Editing a minibinder against a DUF2490 protein

A tryptophan, the largest of the amino acids, lies among the β-strands of the binding site on this target, a DUF2490 domain-containing protein from Flavobacteriales. The binder is a helical miniprotein of 68 residues.

Target sequence: MKKSYFTLFLFFIWAGFSAQSEHISSFNTVSVTYKFHPKFFALAEGQLRGIEDFAYPDYYEIKGGIGYNLTKNHKPFIGIGRFVTYADKVLDKEEFRVWLQDVIDLKAGKFKLENRFRAEKSWFYEPQTAENSDRIRLRYRLNISVPLNAESVKPGTLFANAYDEVFLVTTEKPLLARNRVFGGFGYQIDENFGIASGYLWQREFALSGNRNLHFLYLALNVTIDGSDEKNYEFPGAD

Starting binder: MSDYFTPEDMARFFSAFFDLHEEASKKTDSEDKKMLIGFLLMFLMVNSIILGKTPEEFREFIERLIRQ

The two are predicted to dock like this:
């Protein structure tokens, strides 16, 4: 039996979430980045969310896209995805989404500041009512990360990160539709595999009433490098 | 709104994209430059989709840029 700080970390996270007055769900991702060119990369991601105390997944997404390394610290990206919501185990809503994204990184000592800008167009279908709708949404995320046992993230590095993201829906009210806050840790196992875990809080703003959603975030991040350029960063198309 | 995005709309966007990529790529033999042109055109195509432009409006916009 191995005694480790990782075991204590997981226990502390679980104990902290169990003390909250609201239910906690899961937010699970697997992300694959394929660096097929020195300047281009592809991303594919699958995601599952459980809303009712981990007991029942009621949301999934499959998404991906192509990015370009304009510079090491400036990465435009084109994305596409399918997103599905279930309510009471019945298909509730289907979404097709396209988006444009730009990521601009700044470094302050060991801290990496990632600025992510996104513009999205979504088409929705609700099978229970046969209704179609669409949405235009803008997103901004500031993520701050720091390696804890190295100067930069590389194989064997433990890192911490936190972010705040705002979601502006230009086609609906209220304009500020969602705020997402994350805090957590990651571990780069080797050149190909990284894992991350943390707490994700999501505030939904709606004319029908506001809601808080609480998630335990779990991620497996895979990088396949066919270009020889090593670049480890907080992953995903979230 | 009556302008639901259809599979025919997507096909017309891709038709425009491939025609424009072929035209814009005539001045280079570099595969890297052809890939970059493709990425830029796809980025502008998605931008046109987000802004609610038609495939014809996308084609006209890009053709004007190429001529400038």
């Amino acid at each position: 039996m191995k005694k480790s700080y990782f075991t204590l970390f997981l226990f502390f996270i679980w104990a902290g979430f169990s003390a909250q007055s609201e239910h906690i769900s899961s937010f699970n991702t697997v992300s694959v980045t394929y660096k097929f060119h020195p300047k281009f990369f592809a991303l594919a991601e699958g995601q599952l969310r459980g809303i009712e105390d981990f007991a029942y997944p009621d949301y999934y997404e499959i998404k991906g896209g192509i990015g370009y390394n304009l510079t090491k610290n400036h990465k435009p990206f084109i994305g596409i995805g399918r997103f599905v919501t279930y309510a009471d185990k019945v298909l509730d809503k289907e979404e097709f989404r396209v988006w444009l994204q730009d990521v601009i990184d700044l470094k302050a000592g060991k801290f990496k500041l990632e600025n992510r800008f996104r513009a999205e167009k979504s088409w929705f279908y609700e099978p229970q009512t046969a209704e179609n709708s669409d949405r235009i949404r803008l997103r901004y995320r500031l993520n701050i990360s720091v390696p804890l046992n190295a100067e930069s993230v590389k194989p064997g590095t433990l890192f911490a990160n936190a972010y705040d993201e705002v979601f502006l829906v230009t086609t609906e009210k209220p304009l500020l539709a969602r705020n997402r806050v994350f805090g957590g840790f990651g571990y780069q196992i080797d050149e190909n595999f990284g894992i991350a875990s943390g707490y994700l809080w999501q505030r939904e703003f709606a004319l029908s009433g506001n809601r808080n959603l609480h998630f335990l975030y779990l991620a497996l991040n895979v990088t396949i490098d066919g270009s020889d350029e090593k670049n480890y960063e907080f992953p995903g198309a979230d | 709104m009556s302008d639901y995005f259809t599979p025919e709309d997507m096909a017309r966007f891709f038709s425009a994209f491939f025609d424009l990529h072929e035209e814009a790529s005539k001045k280079t033999d570099s595969e890297d430059k052809k890939m970059l042109i493709g990425f830029l055109l796809m980025f502008l195509m998605v931008n046109s989709i987000i802004l609610g432009k038609t495939p014809e409006e996308f084609r006209e916009f890009i053709e004007r840029l190429i001529r400038q």

All structures here are computed, and each effect on binding is a prediction from the modelled interface rather than a measurement.

That tryptophan is the target's W123, touched by binder F5 from a loop and by I49 from helix 2. The rest of helix 2 lies across a largely hydrophobic surface, from target H37 and F40, past I78 and L100, to K121. Each round edits the working design, the best so far, and is compared with it.

Round 1 makes Y4->E/F43->M, and the predicted consequence is much weaker binding. The model can no longer place the binder with confidence. Binder Y4 had no steady target contact, while F43 lay against target I78 and L100. Trading its rigid ring for a flexible chain may loosen that packing, but the new negative charge at position 4 could also be responsible.

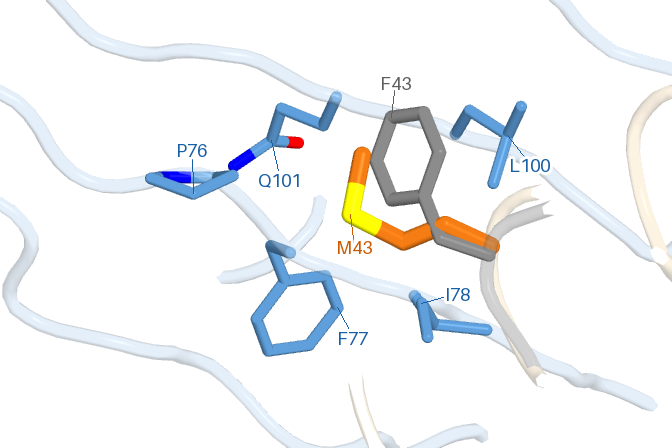
F43->M laid onto the earlier pose near target I78 and L100, with the old side chain gray, the new one orange and target residues blue. Here and below, any dashes link polar atoms that lie close in one sampled model; a bond that most other predictions lack is treated as absent in the text.

When round 2 introduces I50->M, predicted binding is weakened. Binder I50, in helix 2, meets target L100, A119 and K121. Methionine keeps these and adds W99 and E120; elsewhere, binder M35 gains target F36 and binder N47 loses target L100. Touching more residues need not mean fitting better, and the compact isoleucine probably seats the helix more snugly.

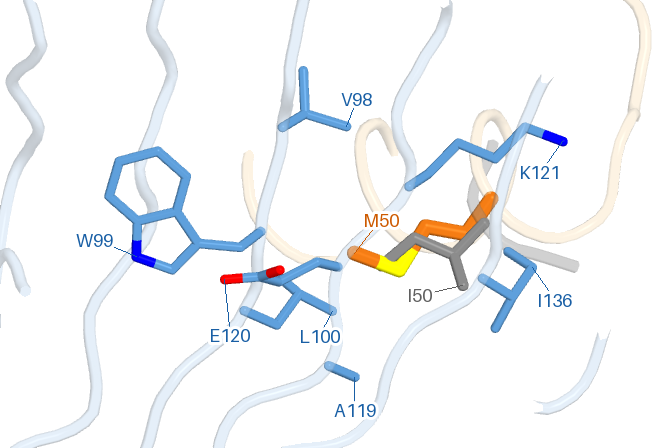
I50->M beside target W99, L100, A119, E120 and K121.

Round 3 tries L36->D/I50->F, giving a binder that is likely far looser than the working design. No reliable pose emerges. Aspartate puts a charge where binder L36 rested on the ring of target Y68, and phenylalanine brings extra bulk beside target L100. Either could spoil the fit.

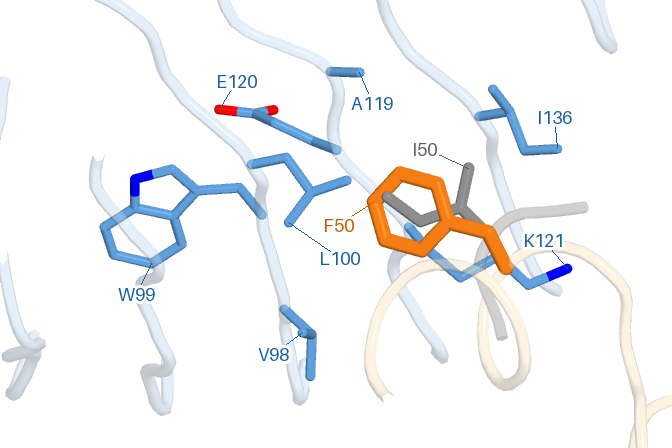
I50->F near target L100, A119 and K121.

If F39->M is made, as in round 4, binding is likely to be much poorer. Binder F39 sits in helix 2 amid target F40, I66, G67, Y68, P76 and I78, and with methionine the binder's placement becomes uncertain. Glycine has no side chain, so G67 plausibly leaves a hollow that a broad, flat ring fills better than a thin chain.

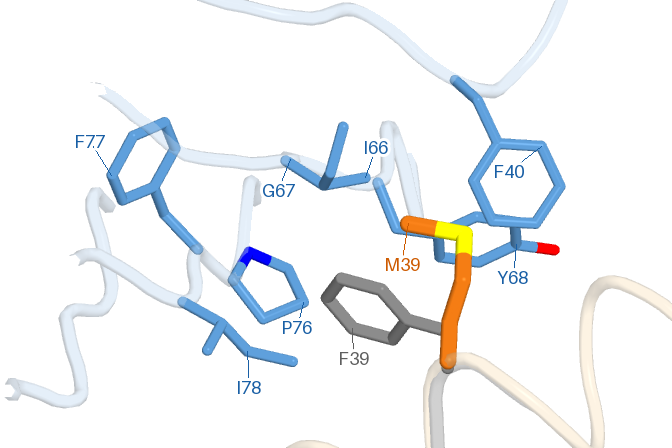
F39->M laid onto the earlier pose among target F40, I66, G67, Y68, P76 and I78.

The expected consequence of M42->R in round 5 is a large loss of binding. Binder M42, about a helical turn beyond F39, leans on target I78, whereas the arginine variant has no dependable bound structure. Charged groups are costly to pull out of water, and an isoleucine offers nothing in return.

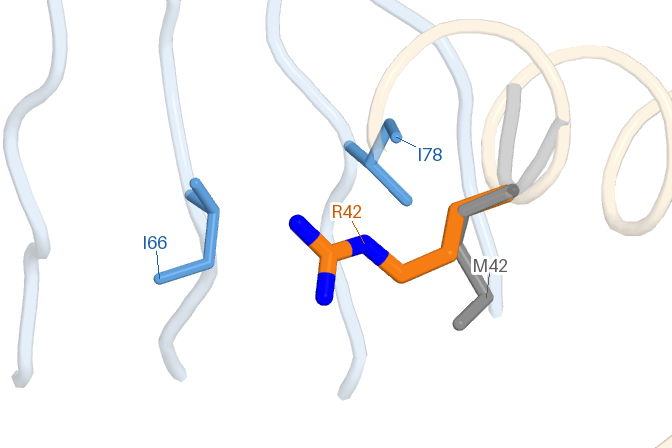
M42->R laid onto the earlier pose near target I66 and I78.

With F5->I/D32->N in round 6, predicted binding falls sharply, and the model settles on no clear pose. Isoleucine removes the binder ring that met target W123. Asparagine removes the charge of binder D32, which hydrogen-bonded to target H37 from helix 2. It can still form hydrogen bonds, though perhaps weaker ones, and the two effects cannot be separated here.

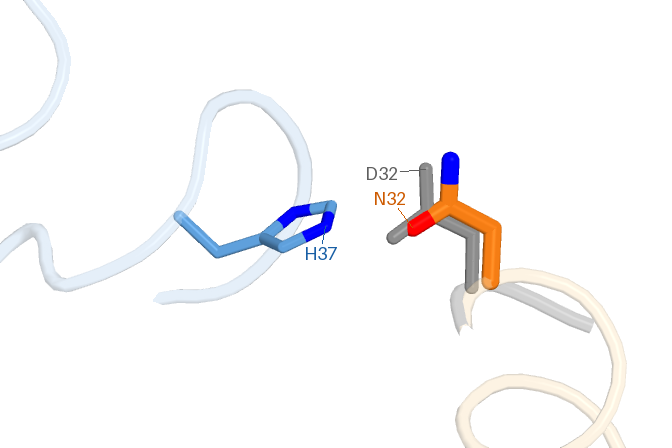
D32->N laid onto the earlier pose beside target H37.

Round 7 tests F39->R, and the binder is likely to be far looser. The phenylalanine's contacts, from target F40 to I78, give way to an unresolved placement. Arginine has a flat tip, but its charge seems a poor match for this greasy hollow. Together with round 4, this suggests a need for both ring shape and hydrophobicity.

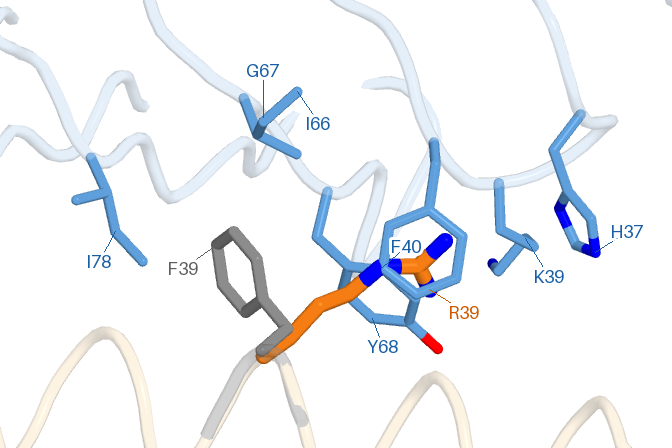
F39->R laid onto the earlier pose among target F40, I66, Y68 and I78.

If Y4->R is made, in round 8, binding is likely to be better. Where the loop's tyrosine had no lasting partner, arginine lies against target N132. Its neighbours engage too: binder D3 meets target N132 and S133, and binder F5 adds target F96. A long polar side chain appears to suit this polar edge and help the loop settle. Y4->R enters the working design.

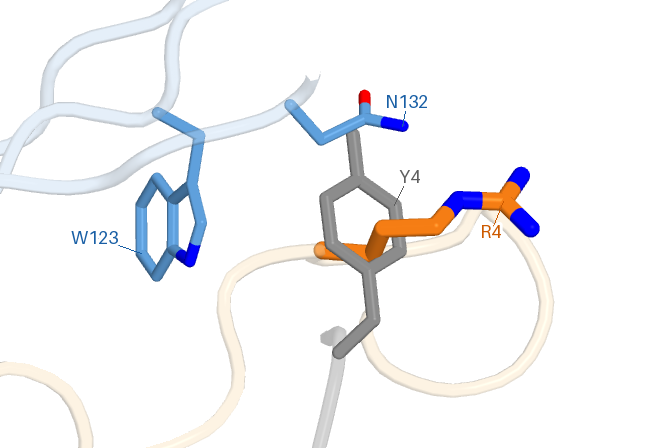
Y4->R beside target W123 and N132.

Round 9 makes M42->A, with the predicted consequence that binding is preserved. Alanine only grazes target I78, on which methionine rested, so that contact seems to contribute little. The trouble in round 5 was therefore more likely arginine's charge or size than the loss of methionine. The working design keeps M42.

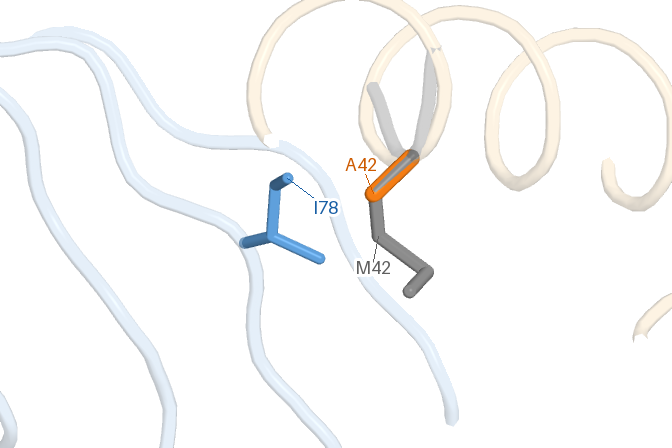
M42->A beside target I78.

When round 10 brings in F5->M, modelled binding is weakened. Methionine still reaches target W123 but loses F96, as does binder M10. Binder D3 also comes close to target D134, pairing two negative charges. The phenylalanine ring probably positions the loop by spanning both target aromatics.

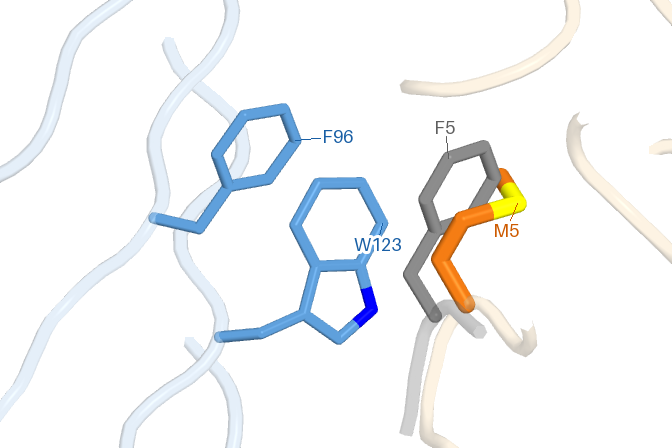
F5->M near target F96 and W123.

Round 11 tries I50->L, which likely leaves the binder far looser than the working design. Leucine keeps isoleucine's current partners, target L100 and K121, and adds A119 and E120. In the binder's loop, however, D3 loses target N132 and S133, and F5 loses target F96. The two side chains are isomers, so moving the branch point may be enough to shift how the binder sits.

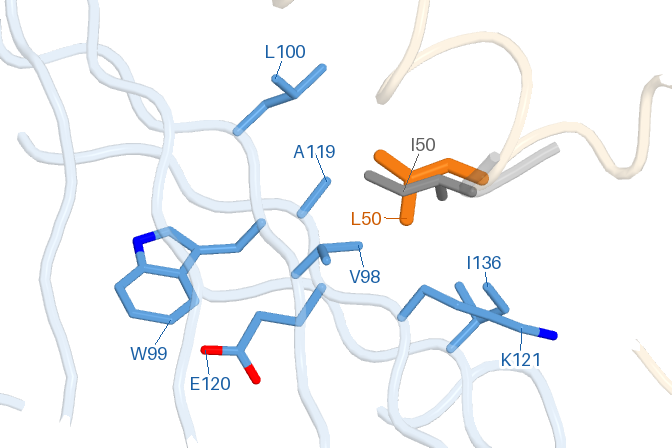
I50->L beside target L100, A119, E120 and K121.

If round 12's I50->V is made, binding is expected to be much poorer, with no trustworthy pose to inspect. Valine branches like isoleucine but is one carbon shorter, and may fall short of target L100 and K121. Alongside the methionine and leucine results, this points to a site that selects for both length and shape.

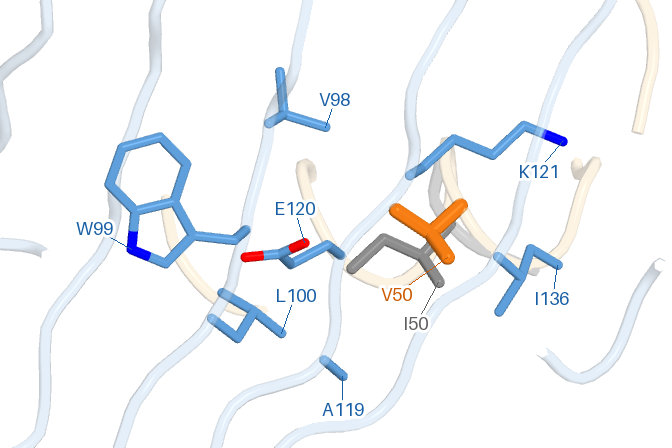
I50->V laid onto the earlier pose near target L100, A119 and K121.

For F14->L/N47->L in round 13, the predicted consequence is stronger binding. Binder position 14, in helix 1, has no steady target contact before or after. Position 47, in helix 2, still meets target L100, now with a hydrophobic side chain in place of a polar amide, while binder M10 loses target F96. Leucine against leucine is an appealing explanation, but position 14 could act through the binder's own fold, and neither edit is tested alone. Both join the working design.

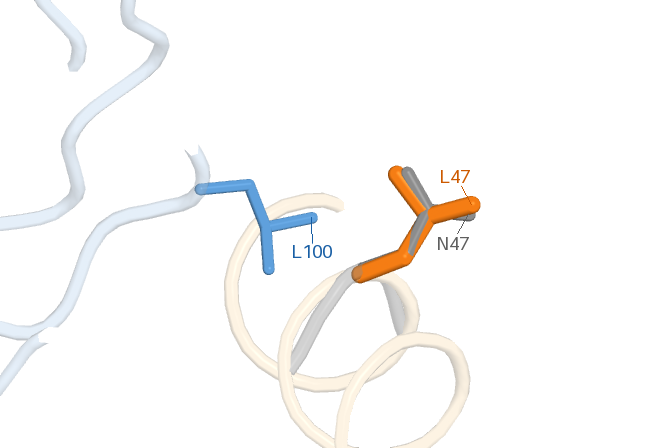
N47->L beside target L100.

When R4->Y/K27->N is introduced in round 14, predicted binding declines. The restored tyrosine touches target W123 and N132, and binder I50 gains target A119, but binder D3 loses target N132 and S133. Binder position 27, in helix 1, makes no steady contact in either form. The result agrees with round 8's preference for arginine, although K27->N may contribute.

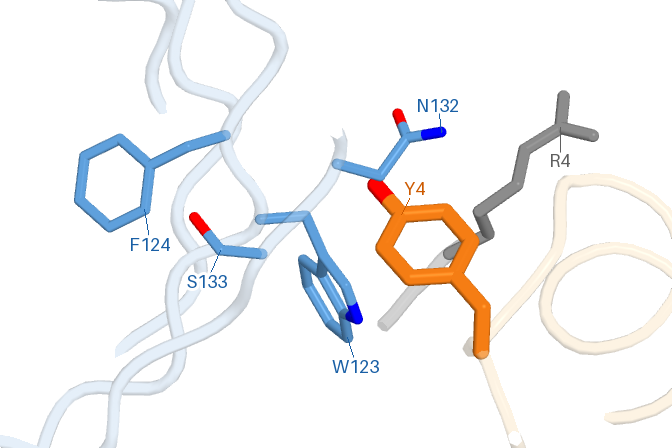
R4->Y near target W123, N132 and S133.

Round 15 tests R4->K/F5->Y, and the binder is likely looser. Lysine only brushes target W123 and N132, and tyrosine keeps W123 but loses F96. Binder D3 leaves target N132 and S133, while binder I50 trades target K121 for A119. Keeping a positive charge and a ring is apparently not enough, though which edit matters more is unclear.

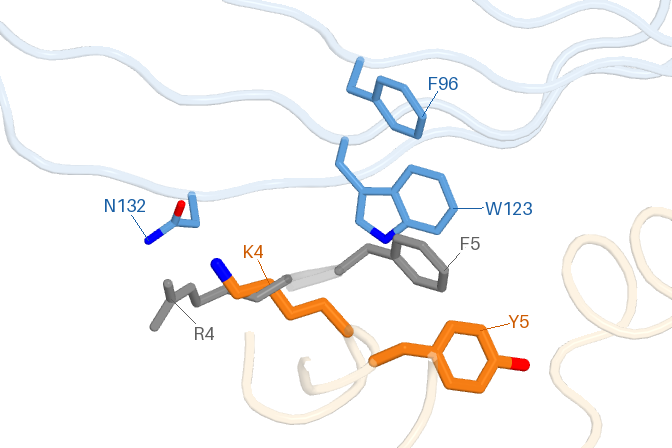
R4->K/F5->Y near target F96, W123 and N132.

If D3->Q/F5->R is made, as in round 16, binding is likely to be far poorer, and the bound arrangement is left in doubt. Binder D3 had lain against target N132 and S133, and F5 against target F96 and W123. Together the edits remove a ring and make the loop more positive, either of which might unsettle it.

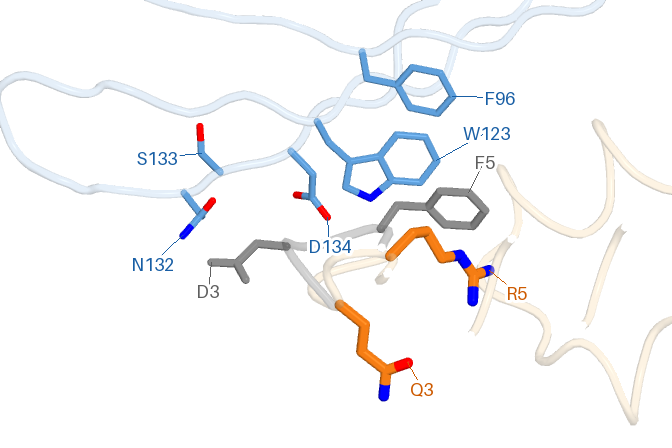
D3->Q/F5->R laid onto the earlier pose near target F96, W123, N132 and S133.

The computed consequence of F5->R alone, in round 17, is weaker binding. Arginine holds neither target F96 nor W123. Binder D3 and R4 lose their target contacts as well, though binder I50 gains target A119. This supports F5 as the loop's anchor, and the milder loss suggests that D3->Q added to the damage in round 16.

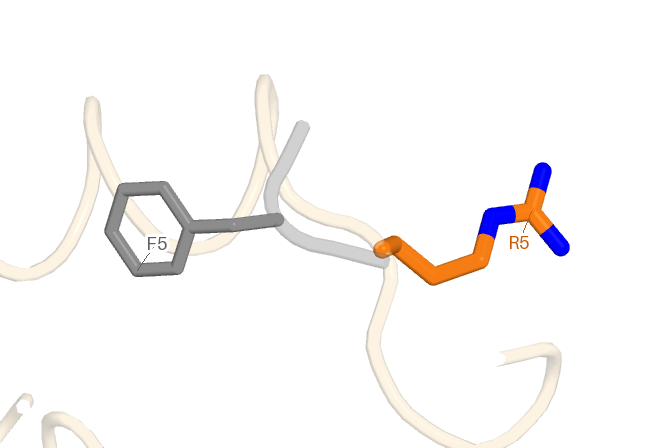
F5->R with the old binder laid onto the new pose, where no target residue is close enough to be drawn.

When round 18 introduces M35->L, predicted binding is essentially unchanged. Leucine, in helix 2, keeps methionine's contacts with target H37 and F40 but not F36, while binder L36 picks up target F40. Either hydrophobic side chain seems adequate here, and the working design retains M35.

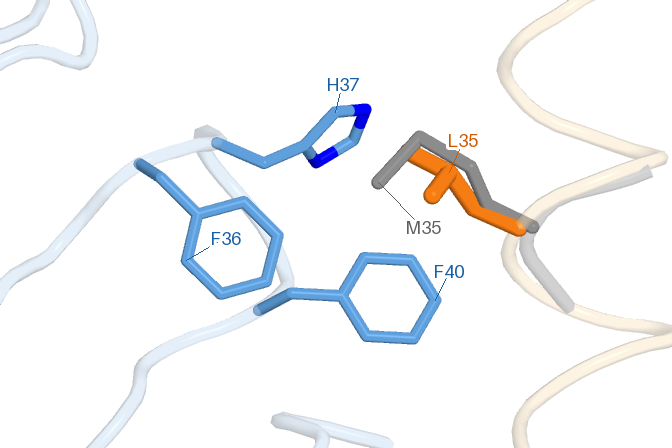
M35->L beside target F36, H37 and F40.

The best design overall carries Y4->R/F14->L/N47->L. It is predicted to bind far better than the starting binder, and its interface is modelled with confidence.

Final binder: MSDRFTPEDMARFLSAFFDLHEEASKKTDSEDKKMLIGFLLMFLMVLSIILGKTPEEFREFIERLIRQ

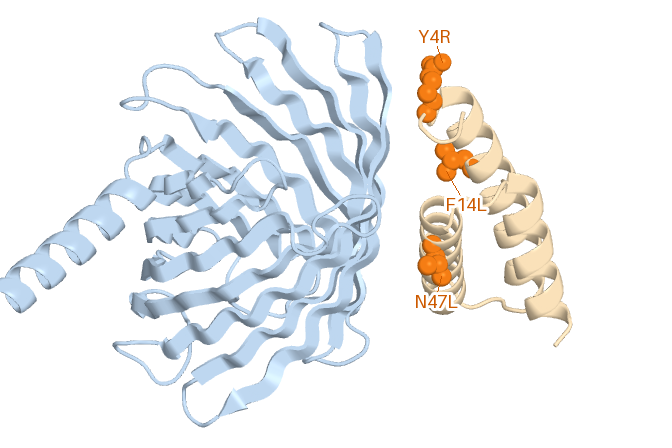
The whole final complex, with the target pale blue, the binder pale orange and the side chains that differ from the start as orange spheres.

Against this target, the predictions favor a hydrophobic helix face with closely fitted anchors: phenylalanine at binder position 39, over target G67 and its neighbours, and isoleucine at 50, against target L100 and K121. In the binder's loop they favor phenylalanine at 5, spanning target F96 and W123, and arginine at 4, beside target N132.

The evidence is less direct for keeping binder D3, D32, L36 and F43 and for adopting L14 and L47, since each was changed only alongside another edit. Binder V46 and I49 also touch the target but are untested. There is some freedom at binder position 35, which accepts leucine, and at 42, which accepts alanine. The predictions argue against arginine at 5, 39 or 42, methionine in place of the rings at 5 and 39, and even close relatives of isoleucine at 50.